# Mutating a nanobody against a bacterial NTF2 family protein

The target is a bacterial protein of the nuclear transport factor 2 (NTF2) family, possibly one domain of a longer chain. The binder is a nanobody, a single antibody domain with three variable loops, CDR1 to CDR3.

Target sequence: MADDWVIVSWTGVSDKKQFLSFIESGDLTHSAMDMIAGTERVRIYGDTAILTGRVTNTAHYKGEEFPADEWTSDIFLKINGEWKCVLSHITPADKTKAN

Starting nanobody: QVQLQESGGGLVQAGGSLRLSCAVSGSLSSFANMDWYRQAPGKQRELVASLLLFYYAIYADSVKGRFTITRDNAKNTVYLQMNSLKPEDTAVYYCHALADVDDDDDEPYDYWGQGTQVTVSS

Here is the predicted structure of the unmutated complex.
């Protein structure tokens, strides 16, 4: 993710420093982030890409697991020949509409 | 033109491991994603793993937790590490690349390798 990356959720906007400092405190870890196959959608507009999909992960906090299931919208810019994520927006998935 | 060359296939016992490689004749930065597909005899080709925008990994349910897709930009190579192999993993494995849609080139942006056979004996 880019240096100016931010993540937007119902709790507000968190920047890269806030997100990384939360991890560096040692109180929270994440499993690898996987996108659910078949939910991915990519649109490329020059050096900009918009990706949407459903992402699951398991956060670990003080040895406990906290699963997450969220729809994401990510915006990527092609910077120096590489795609870098600059914005993520997440919303909790409605498990009653999972079909 | 861009060429994709798979290697690393072969015969392995159930429970064993293989690592497939897909070498690209250009830069990985020329692609939106790189993927592994497989096709068993008499079956449709299916997605196994994807590096979407080289950011997210996507796995078929049947391989999740056993297979890992990775990249090495310096070698312009994508890998598929296959662990805990099962007889049902027997297939020809294909490397696939999708180029950027808005490149200045009007050519088709969908590239396939020749395939490498993986055979898992029980």
């Amino acid at each position: 993710m880019a240096d100016d990356w931010v993540i937007v959720s119902w709790t507000g906007v968190s920047d890269k420093k806030q997100f990384l400092s939360f991890i560096e405190s040692g109180d929270l870890t994440h499993s690898a982030m996987d996108m659910i196959a078949g939910t991915e959608r990519v649109r490329i507009y020059g050096d900009t890409a918009i990706l949407t999909g459903r992402v699951t992960n398991t956060a670990h906090y003080k040895g406990e697991e906290f699963p997450a299931d969220e729809w994401t919208s990510d915006i990527f810019l092609k910077i120096n020949g590489e795609w870098k994520c600059v914005l993520s927006h997440i919303t909790p998935a409605d498990k009653t509409k999972a079909n | 033109q861009v060429q994709l060359q798979e290697s690393g296939g072969g015969l392995v016992q159930a429970g064993g491991s293989l690592r497939l490689s897909c070498a690209v004749s250009g830069s990985l930065s020329s692609f939106a994603n790189m993927d592994w597909y497989r096709q068993a005899p008499g079956k449709q080709r299916e997605l196994v793993a994807s590096l979407l925008l080289f950011y997210y990994a996507i796995y078929a349910d049947s391989v999740k937790g056993r297979f890992t897709i990775t990249r090495d930009n310096a070698k312009n190579t994508v890998y598929l590490q296959m662990n805990s192999l099962k007889p049902e993993d027997t297939a020809v494995y294909y490397c696939h690349a999708l180029a950027d849609v808005d490149d200045d080139d009007d050519e088709p942006y969908d590239y396939w390798g020749q395939g490498t056979q993986v055979t898992v004996s029980s």

The site lies mostly on the target's β-strands and adjoining loops. It mixes hydrophobic residues, such as Met35, Leu51, Phe76 and Trp83, with charged ones, such as Glu40, Asp74 and Lys78. Residues are numbered sequentially along each chain, not by an antibody convention.

All structures and outcomes here are a model's predictions, unverified by experiment. Each mutant is made from the best design so far, the incumbent, and compared with it.

## 1. L53P and Y59G

Together, L53P and Y59G yield a binder predicted to grip the target far less firmly than the starting design. In CDR2, Leu53 rests against the target's Val42, Ala49, Leu51, Phe76 and Trp83, while Tyr59 only grazes its Asp34 and Ala37. The mutant cannot be placed reliably. Proline constrains a backbone and glycine loosens it, so either could be responsible.

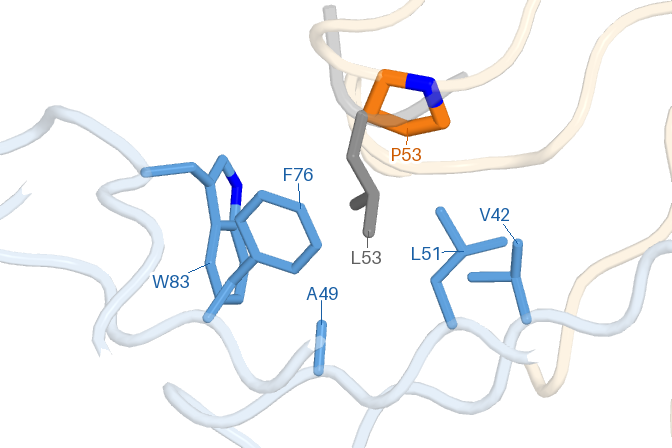
L53P near the target's Val42, Leu51, Phe76 and Trp83, with the old side chain gray, the new one orange and target residues blue. The close-ups each come from a single predicted structure, whose polar contacts are dashed; only those that persist from model to model count as bonds in the text.

## 2. D100E

When introduced into this binder, D100E has essentially no predicted effect on binding. Asp100, in CDR3, forms a salt bridge with the target's Lys78 and a hydrogen bond with its Trp83. The longer glutamate holds neither, while the binder's Tyr56 gains contact with the target's Met33. The lost contacts appear dispensable.

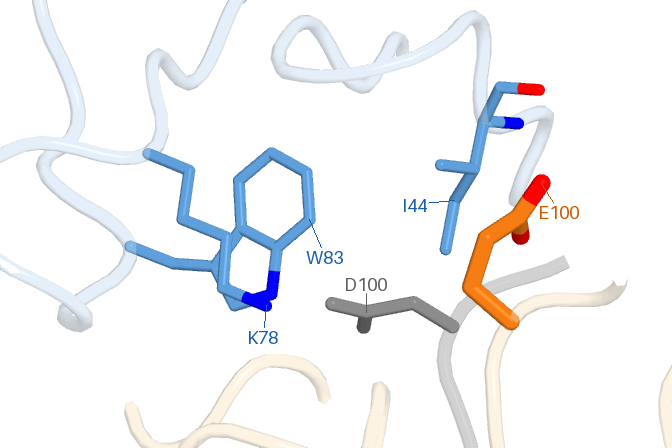
D100E beside the target's Ile44, Lys78 and Trp83.

## 3. A32I

The A32I substitution enhances predicted affinity for the target. The binder's Ala32, in CDR1, hardly reaches the target's Ile44 and Trp83, whereas isoleucine settles against Ile44. The larger hydrocarbon side chain probably buries greasy surface that a methyl group leaves exposed. This mutant becomes the incumbent.

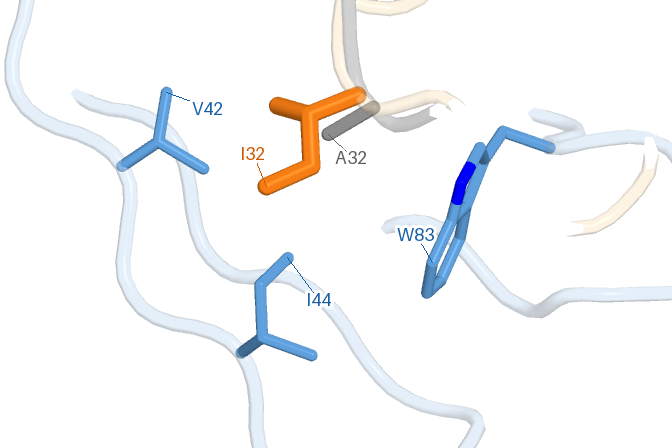
A32I with the target's Val42, Ile44 and Trp83.

## 4. L53R

L53R yields a binder expected to hold the target much less firmly than the incumbent. Leu53 nestles among the target's Ala49, Leu51, Phe76 and Trp83, and with arginine the model finds no convincing binding arrangement. Burying a charge without a partner is costly, and this patch seems to need a hydrophobic side chain of leucine's reach.

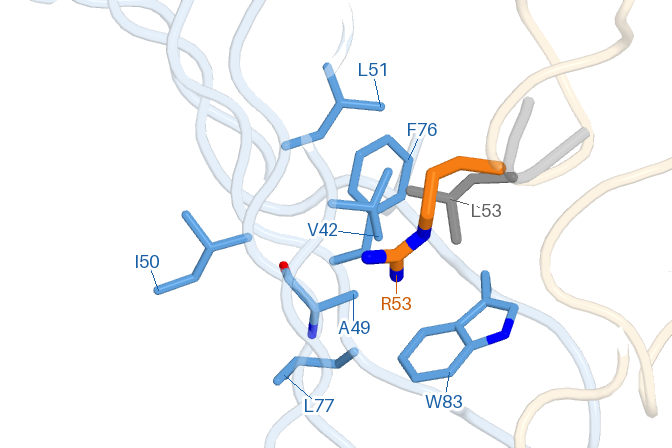
L53R laid onto the earlier design's pose, near the target's Ala49, Leu51, Phe76 and Trp83.

## 5. Y55W

In this binder, Y55W leaves predicted binding about the same. Tyr55, in CDR2, lies against the target's Met1, Phe76 and Cys85. Tryptophan keeps these contacts and adds a hydrogen bond to the target's Asp74. An extra hydrogen bond need not pay, since both partners must give up water to form it.

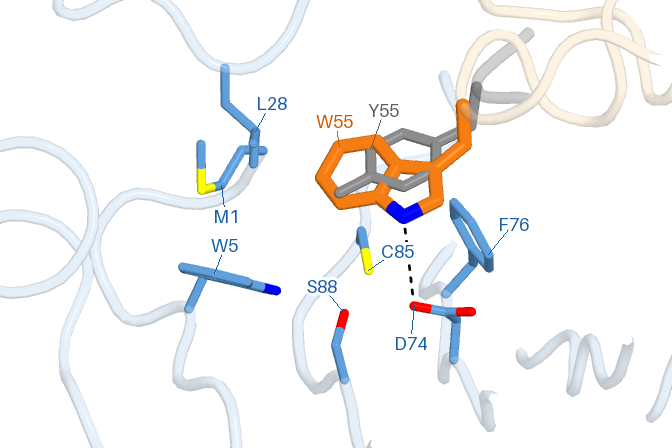
Y55W among the target's Met1, Asp74, Phe76 and Cys85.

## 6. Y55F

The Y55F substitution is roughly neutral for computed affinity. Without the hydroxyl, the ring still meets the target's Phe76 and Cys85 but loses Met1. Neither the hydroxyl nor the Met1 contact seems to contribute much.

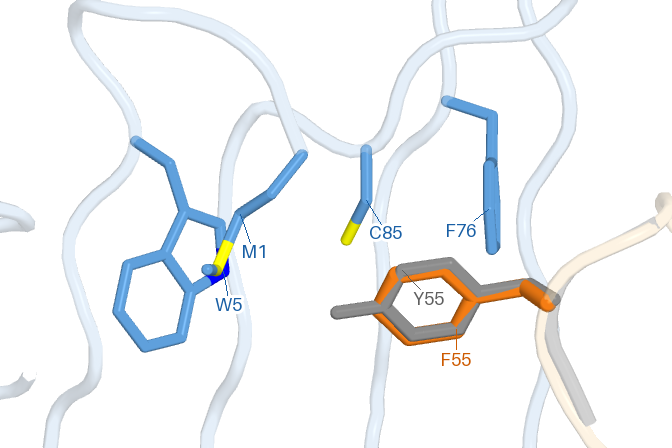
Y55F with the target's Met1, Trp5, Phe76 and Cys85.

## 7. L53T and I58L

L53T with I58L gives a binder predicted to grip far less firmly than the incumbent. Of leucine's partners on the target, Thr53 keeps only Phe76, losing Ala49, Leu51 and Trp83. Leu58, also in CDR2, preserves isoleucine's contacts with the target's Met35, Ala37 and Glu40. New CDR1 contacts with target residues Gly81 to Trp83 do not compensate. The short, polar threonine is the likelier cause, though neither mutation is tested alone.

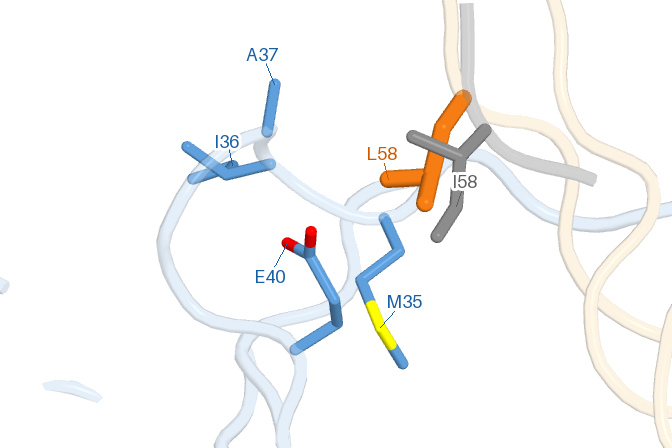
I58L beside the target's Met35, Ala37 and Glu40.

## 8. I58Y

When introduced into the incumbent, I58Y severely impairs predicted binding. Tyrosine retains the target's Ala37 and Glu40, and even hydrogen-bonds to Glu40, but loses isoleucine's contact with Met35. A compact aliphatic fit against that methionine appears to be worth more than the added polar bond.

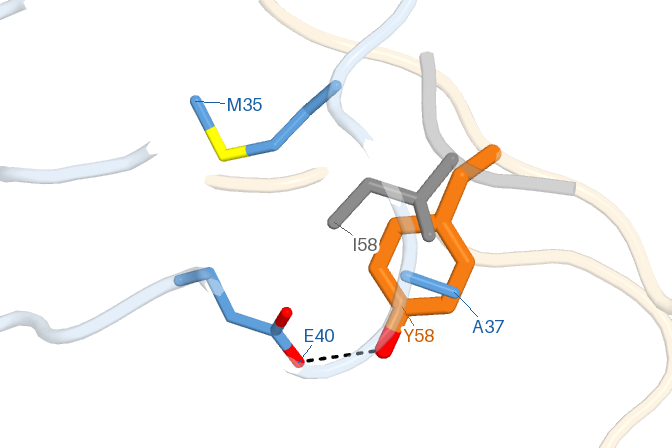
I58Y with the target's Met35, Ala37 and Glu40.

## 9. S29F and Y56G

The S29F and Y56G substitutions together sharply reduce modelled affinity. Ser29, in CDR1, touches the target's Gly81 and makes a backbone hydrogen bond to its Lys78. Tyr56, in CDR2, lies among the target's Met33, Met35, Leu51, Val55 and Thr72, and hydrogen-bonds to its Asp74. No dependable complex emerges for the mutant. Removing so embedded a ring is a plausible cause, but the bulky Phe29 may contribute.

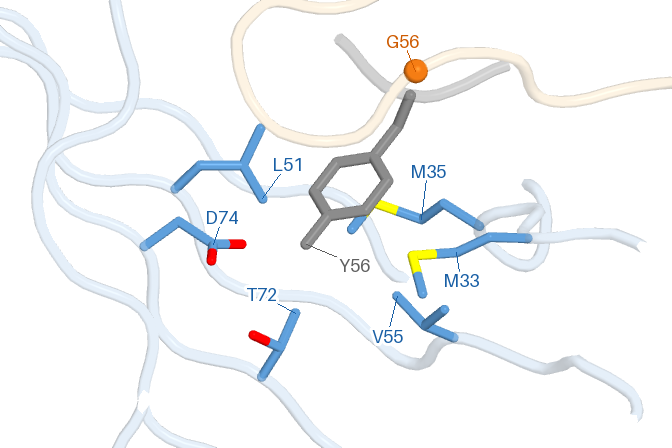
Y56G laid onto the earlier design's pose, near the target's Met33, Met35, Leu51, Val55 and Asp74.

## 10. F31V and I58H

F31V and I58H yield a binder expected to grip much more weakly than the incumbent. Phe31, in CDR1, makes a backbone hydrogen bond to the target's Trp83, and Ile58 covers its Met35, Ala37 and Glu40. The mutant's placement is too uncertain to read contacts from. A polar ring at 58 may fit poorly, as tyrosine seems to, but valine could also unsettle CDR1.

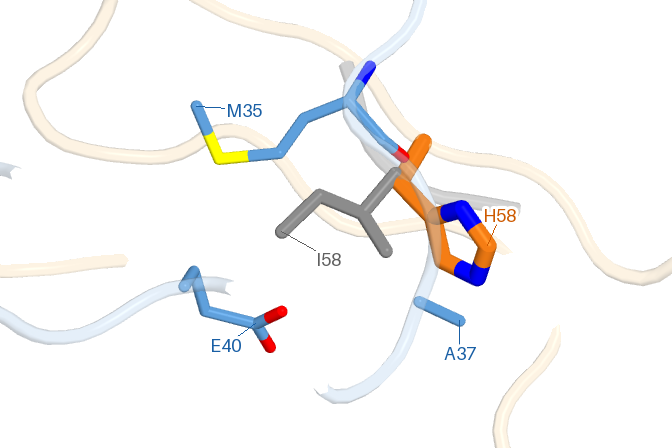
I58H near the target's Met35, Ala37 and Glu40.

## 11. F31W and Y56M

Introduced together, F31W and Y56M greatly impair computed binding. Trp31 keeps the backbone hydrogen bond to the target's Trp83. Met56 still meets the target's Met33, Met35, Leu51 and Val55, but loses Thr72 and Asp74, hydrogen bond included. The binder's Leu53 also slips off the target's Leu51. Hydrophobicity alone may not suffice at 56, although Trp31 could share responsibility.

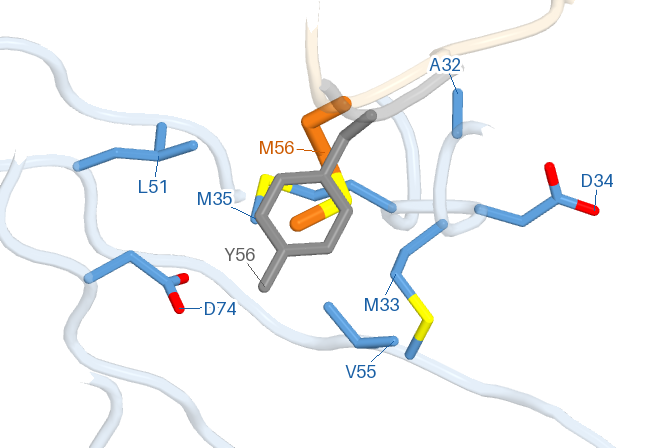
Y56M among the target's Met33, Met35, Leu51, Val55 and Asp74.

## 12. Y55V

The Y55V substitution makes little difference to predicted affinity. Valine keeps the target's Phe76 but loses Met1 and Cys85. Elsewhere, the binder's Ala57 gains a backbone hydrogen bond with the target's Met33, and framework Arg71 a salt bridge with its Glu82, while Tyr59 leaves its Asp34. These shifts may offset one another, but position 55 does not appear to need a ring.

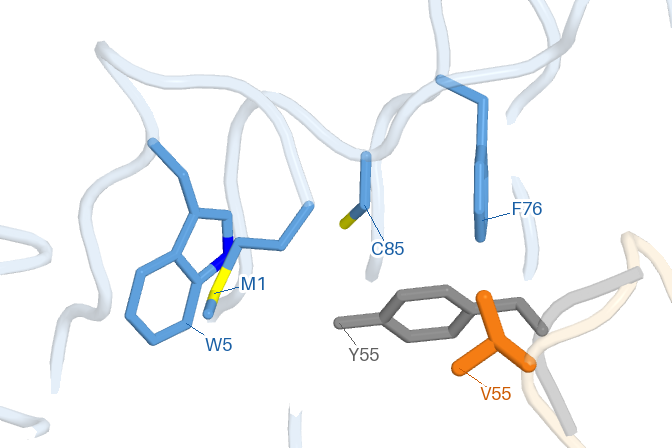
Y55V with the target's Met1, Trp5, Phe76 and Cys85.

## 13. Y55R and Y59R

Y55R with Y59R yields a binder predicted to grip more firmly than the incumbent. Arg55 gives up the target's Met1, keeps Phe76 and Cys85, and forms a salt bridge with Asp74. Where Tyr59 merely leans on the target's Asp34, Arg59 forms a salt bridge with it. The binder's Ala57 also gains a backbone hydrogen bond with the target's Met33. Charge complementarity is a likely explanation, though neither arginine can be credited separately. Both are carried forward.

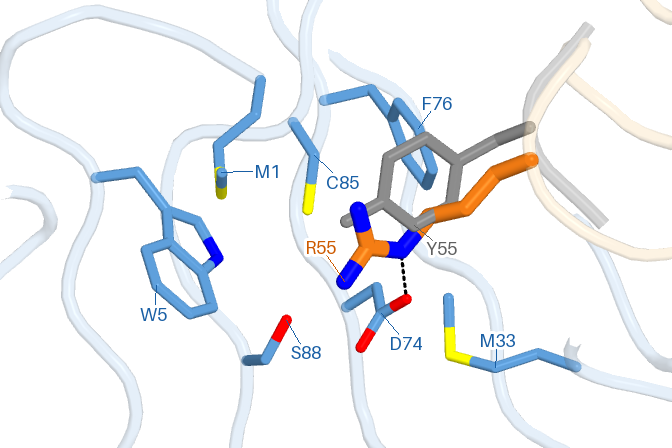
Y55R near the target's Met33, Asp74, Phe76 and Cys85.

## 14. D100E

Introduced into the new incumbent, D100E has no appreciable effect on predicted binding. This time glutamate preserves aspartate's salt bridge with the target's Lys78. The mutation is neutral whether that bridge survives or not, suggesting that it carries little weight. Asp100 stays.

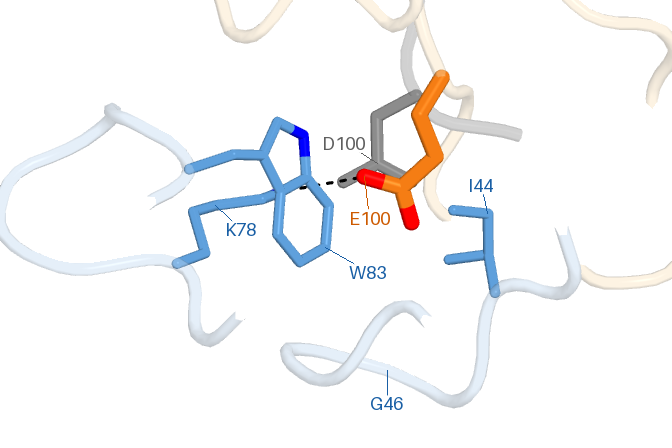
D100E with the target's Ile44, Gly46, Lys78 and Trp83.

## 15. I32P

The I32P substitution drastically reduces expected affinity. In this incumbent, Ile32 only brushes the target's Val42 and Ile44, yet with proline the model cannot settle on a complex. Such light contacts hardly explain the loss. Proline, with its restricted geometry and missing amide hydrogen, may distort CDR1.

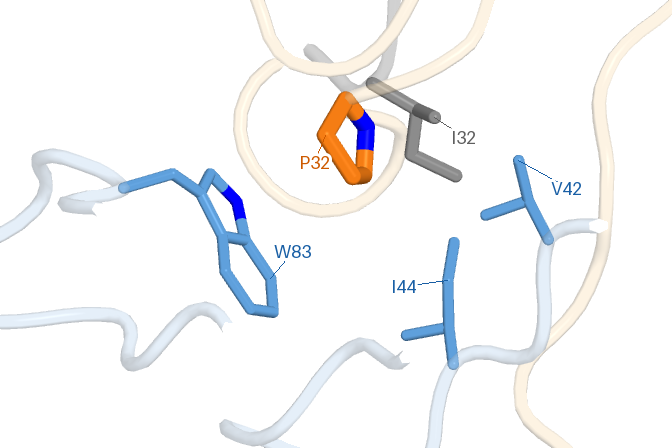
I32P beside the target's Val42, Ile44 and Trp83.

## 16. F54N

F54N yields a binder modelled to hold the target more firmly than the incumbent. Neither phenylalanine nor asparagine at this CDR2 position makes lasting contact with the target, so direct interactions do not explain the gain. In CDR1, however, Ser27 now hydrogen-bonds to the target's Glu82, and Ser30 to the backbone of its Gly81. Asparagine suits tight turns and may help the loops settle. This mutant becomes the incumbent.

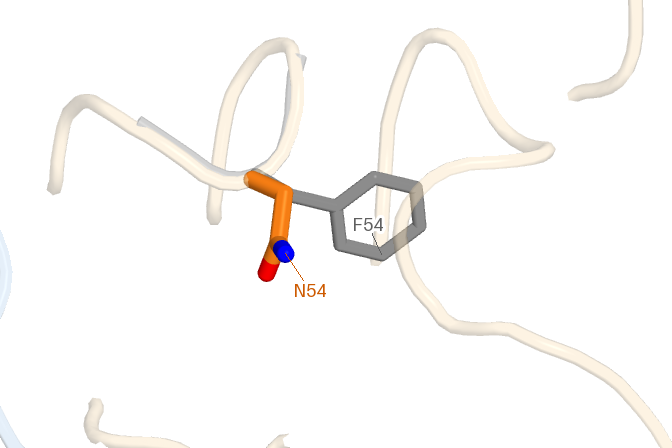
F54N, with no target residue close enough to be drawn.

## 17. S30A and Y56W

When introduced together, S30A and Y56W impair predicted binding. The binder's Ala30 lacks the hydroxyl that bonds to the target's Gly81. Trp56 keeps tyrosine's hydrophobic partners and the hydrogen bond to the target's Asp74, and reaches its Thr72. However, the binder's Arg55 and Ala57 lose their backbone hydrogen bonds with the target's Met33. The larger ring may displace this backbone pairing, but the lost serine bond could also matter.

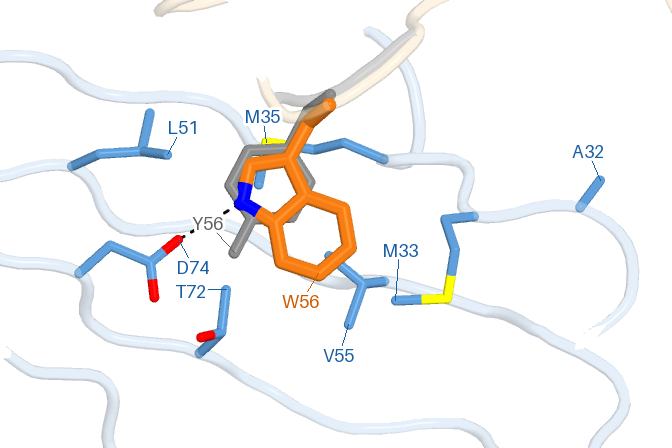
Y56W among the target's Met33, Met35, Leu51, Val55, Thr72 and Asp74.

## 18. L52F

The L52F substitution reduces computed affinity. Leu52, in CDR2, fits against the target's Glu40, Val42 and Leu51, whereas phenylalanine keeps Glu40 and Val42 but loses Leu51. The flat ring probably matches this surface less well than a branched chain, so leucine stays.

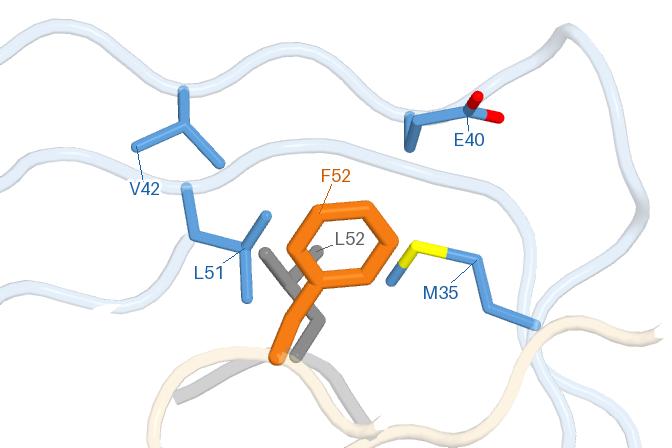
L52F with the target's Met35, Glu40, Val42 and Leu51.

## The resulting design

The best design is mutant 16, carrying A32I, F54N, Y55R and Y59R. It is predicted to bind far better than the starting nanobody, and its interface is modelled with confidence.

Final nanobody: QVQLQESGGGLVQAGGSLRLSCAVSGSLSSFINMDWYRQAPGKQRELVASLLLNRYAIRADSVKGRFTITRDNAKNTVYLQMNSLKPEDTAVYYCHALADVDDDDDEPYDYWGQGTQVTVSS

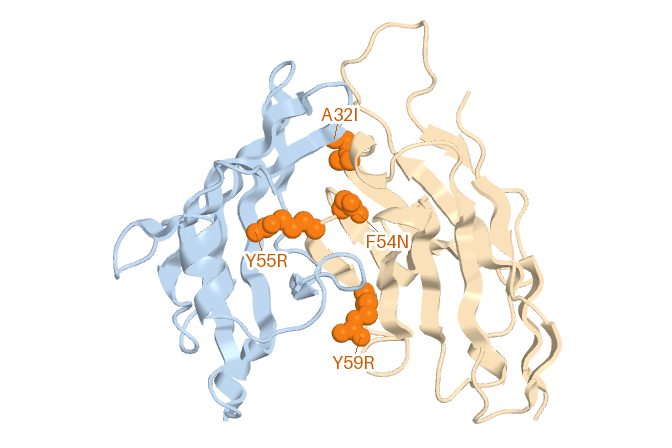
The whole final complex, with the target pale blue, the binder pale orange and the side chains that differ from the start as orange spheres.

## What this target wants from a binder

The predictions favor an interface carried by CDR2. They prefer aliphatic side chains at three positions: Leu52 against the target's Val42 and Leu51, Leu53 against its Leu51, Phe76 and Trp83, and Ile58 against its Met35. Tyrosine at 56 combines hydrophobic contact with a hydrogen bond to the target's Asp74, though its replacements are only tested alongside other mutations. Next to it, the binder's backbone at 55 and 57 pairs with the target's strand at Met33 and Met35.

Around this core, the model favors arginines at 55 and 59, taken together, facing the target's Asp74 and Asp34. It also favors isoleucine at 32 near the target's Ile44, and asparagine at 54, apparently for indirect reasons. Position 55 tolerates varied side chains, and either acidic residue serves at 100.

The predictions argue against charge at 53, proline at 32, and rings at 52 or 58. They also caution against shrinking 53 or 56, and against trading a snug hydrophobic contact for a hydrogen bond.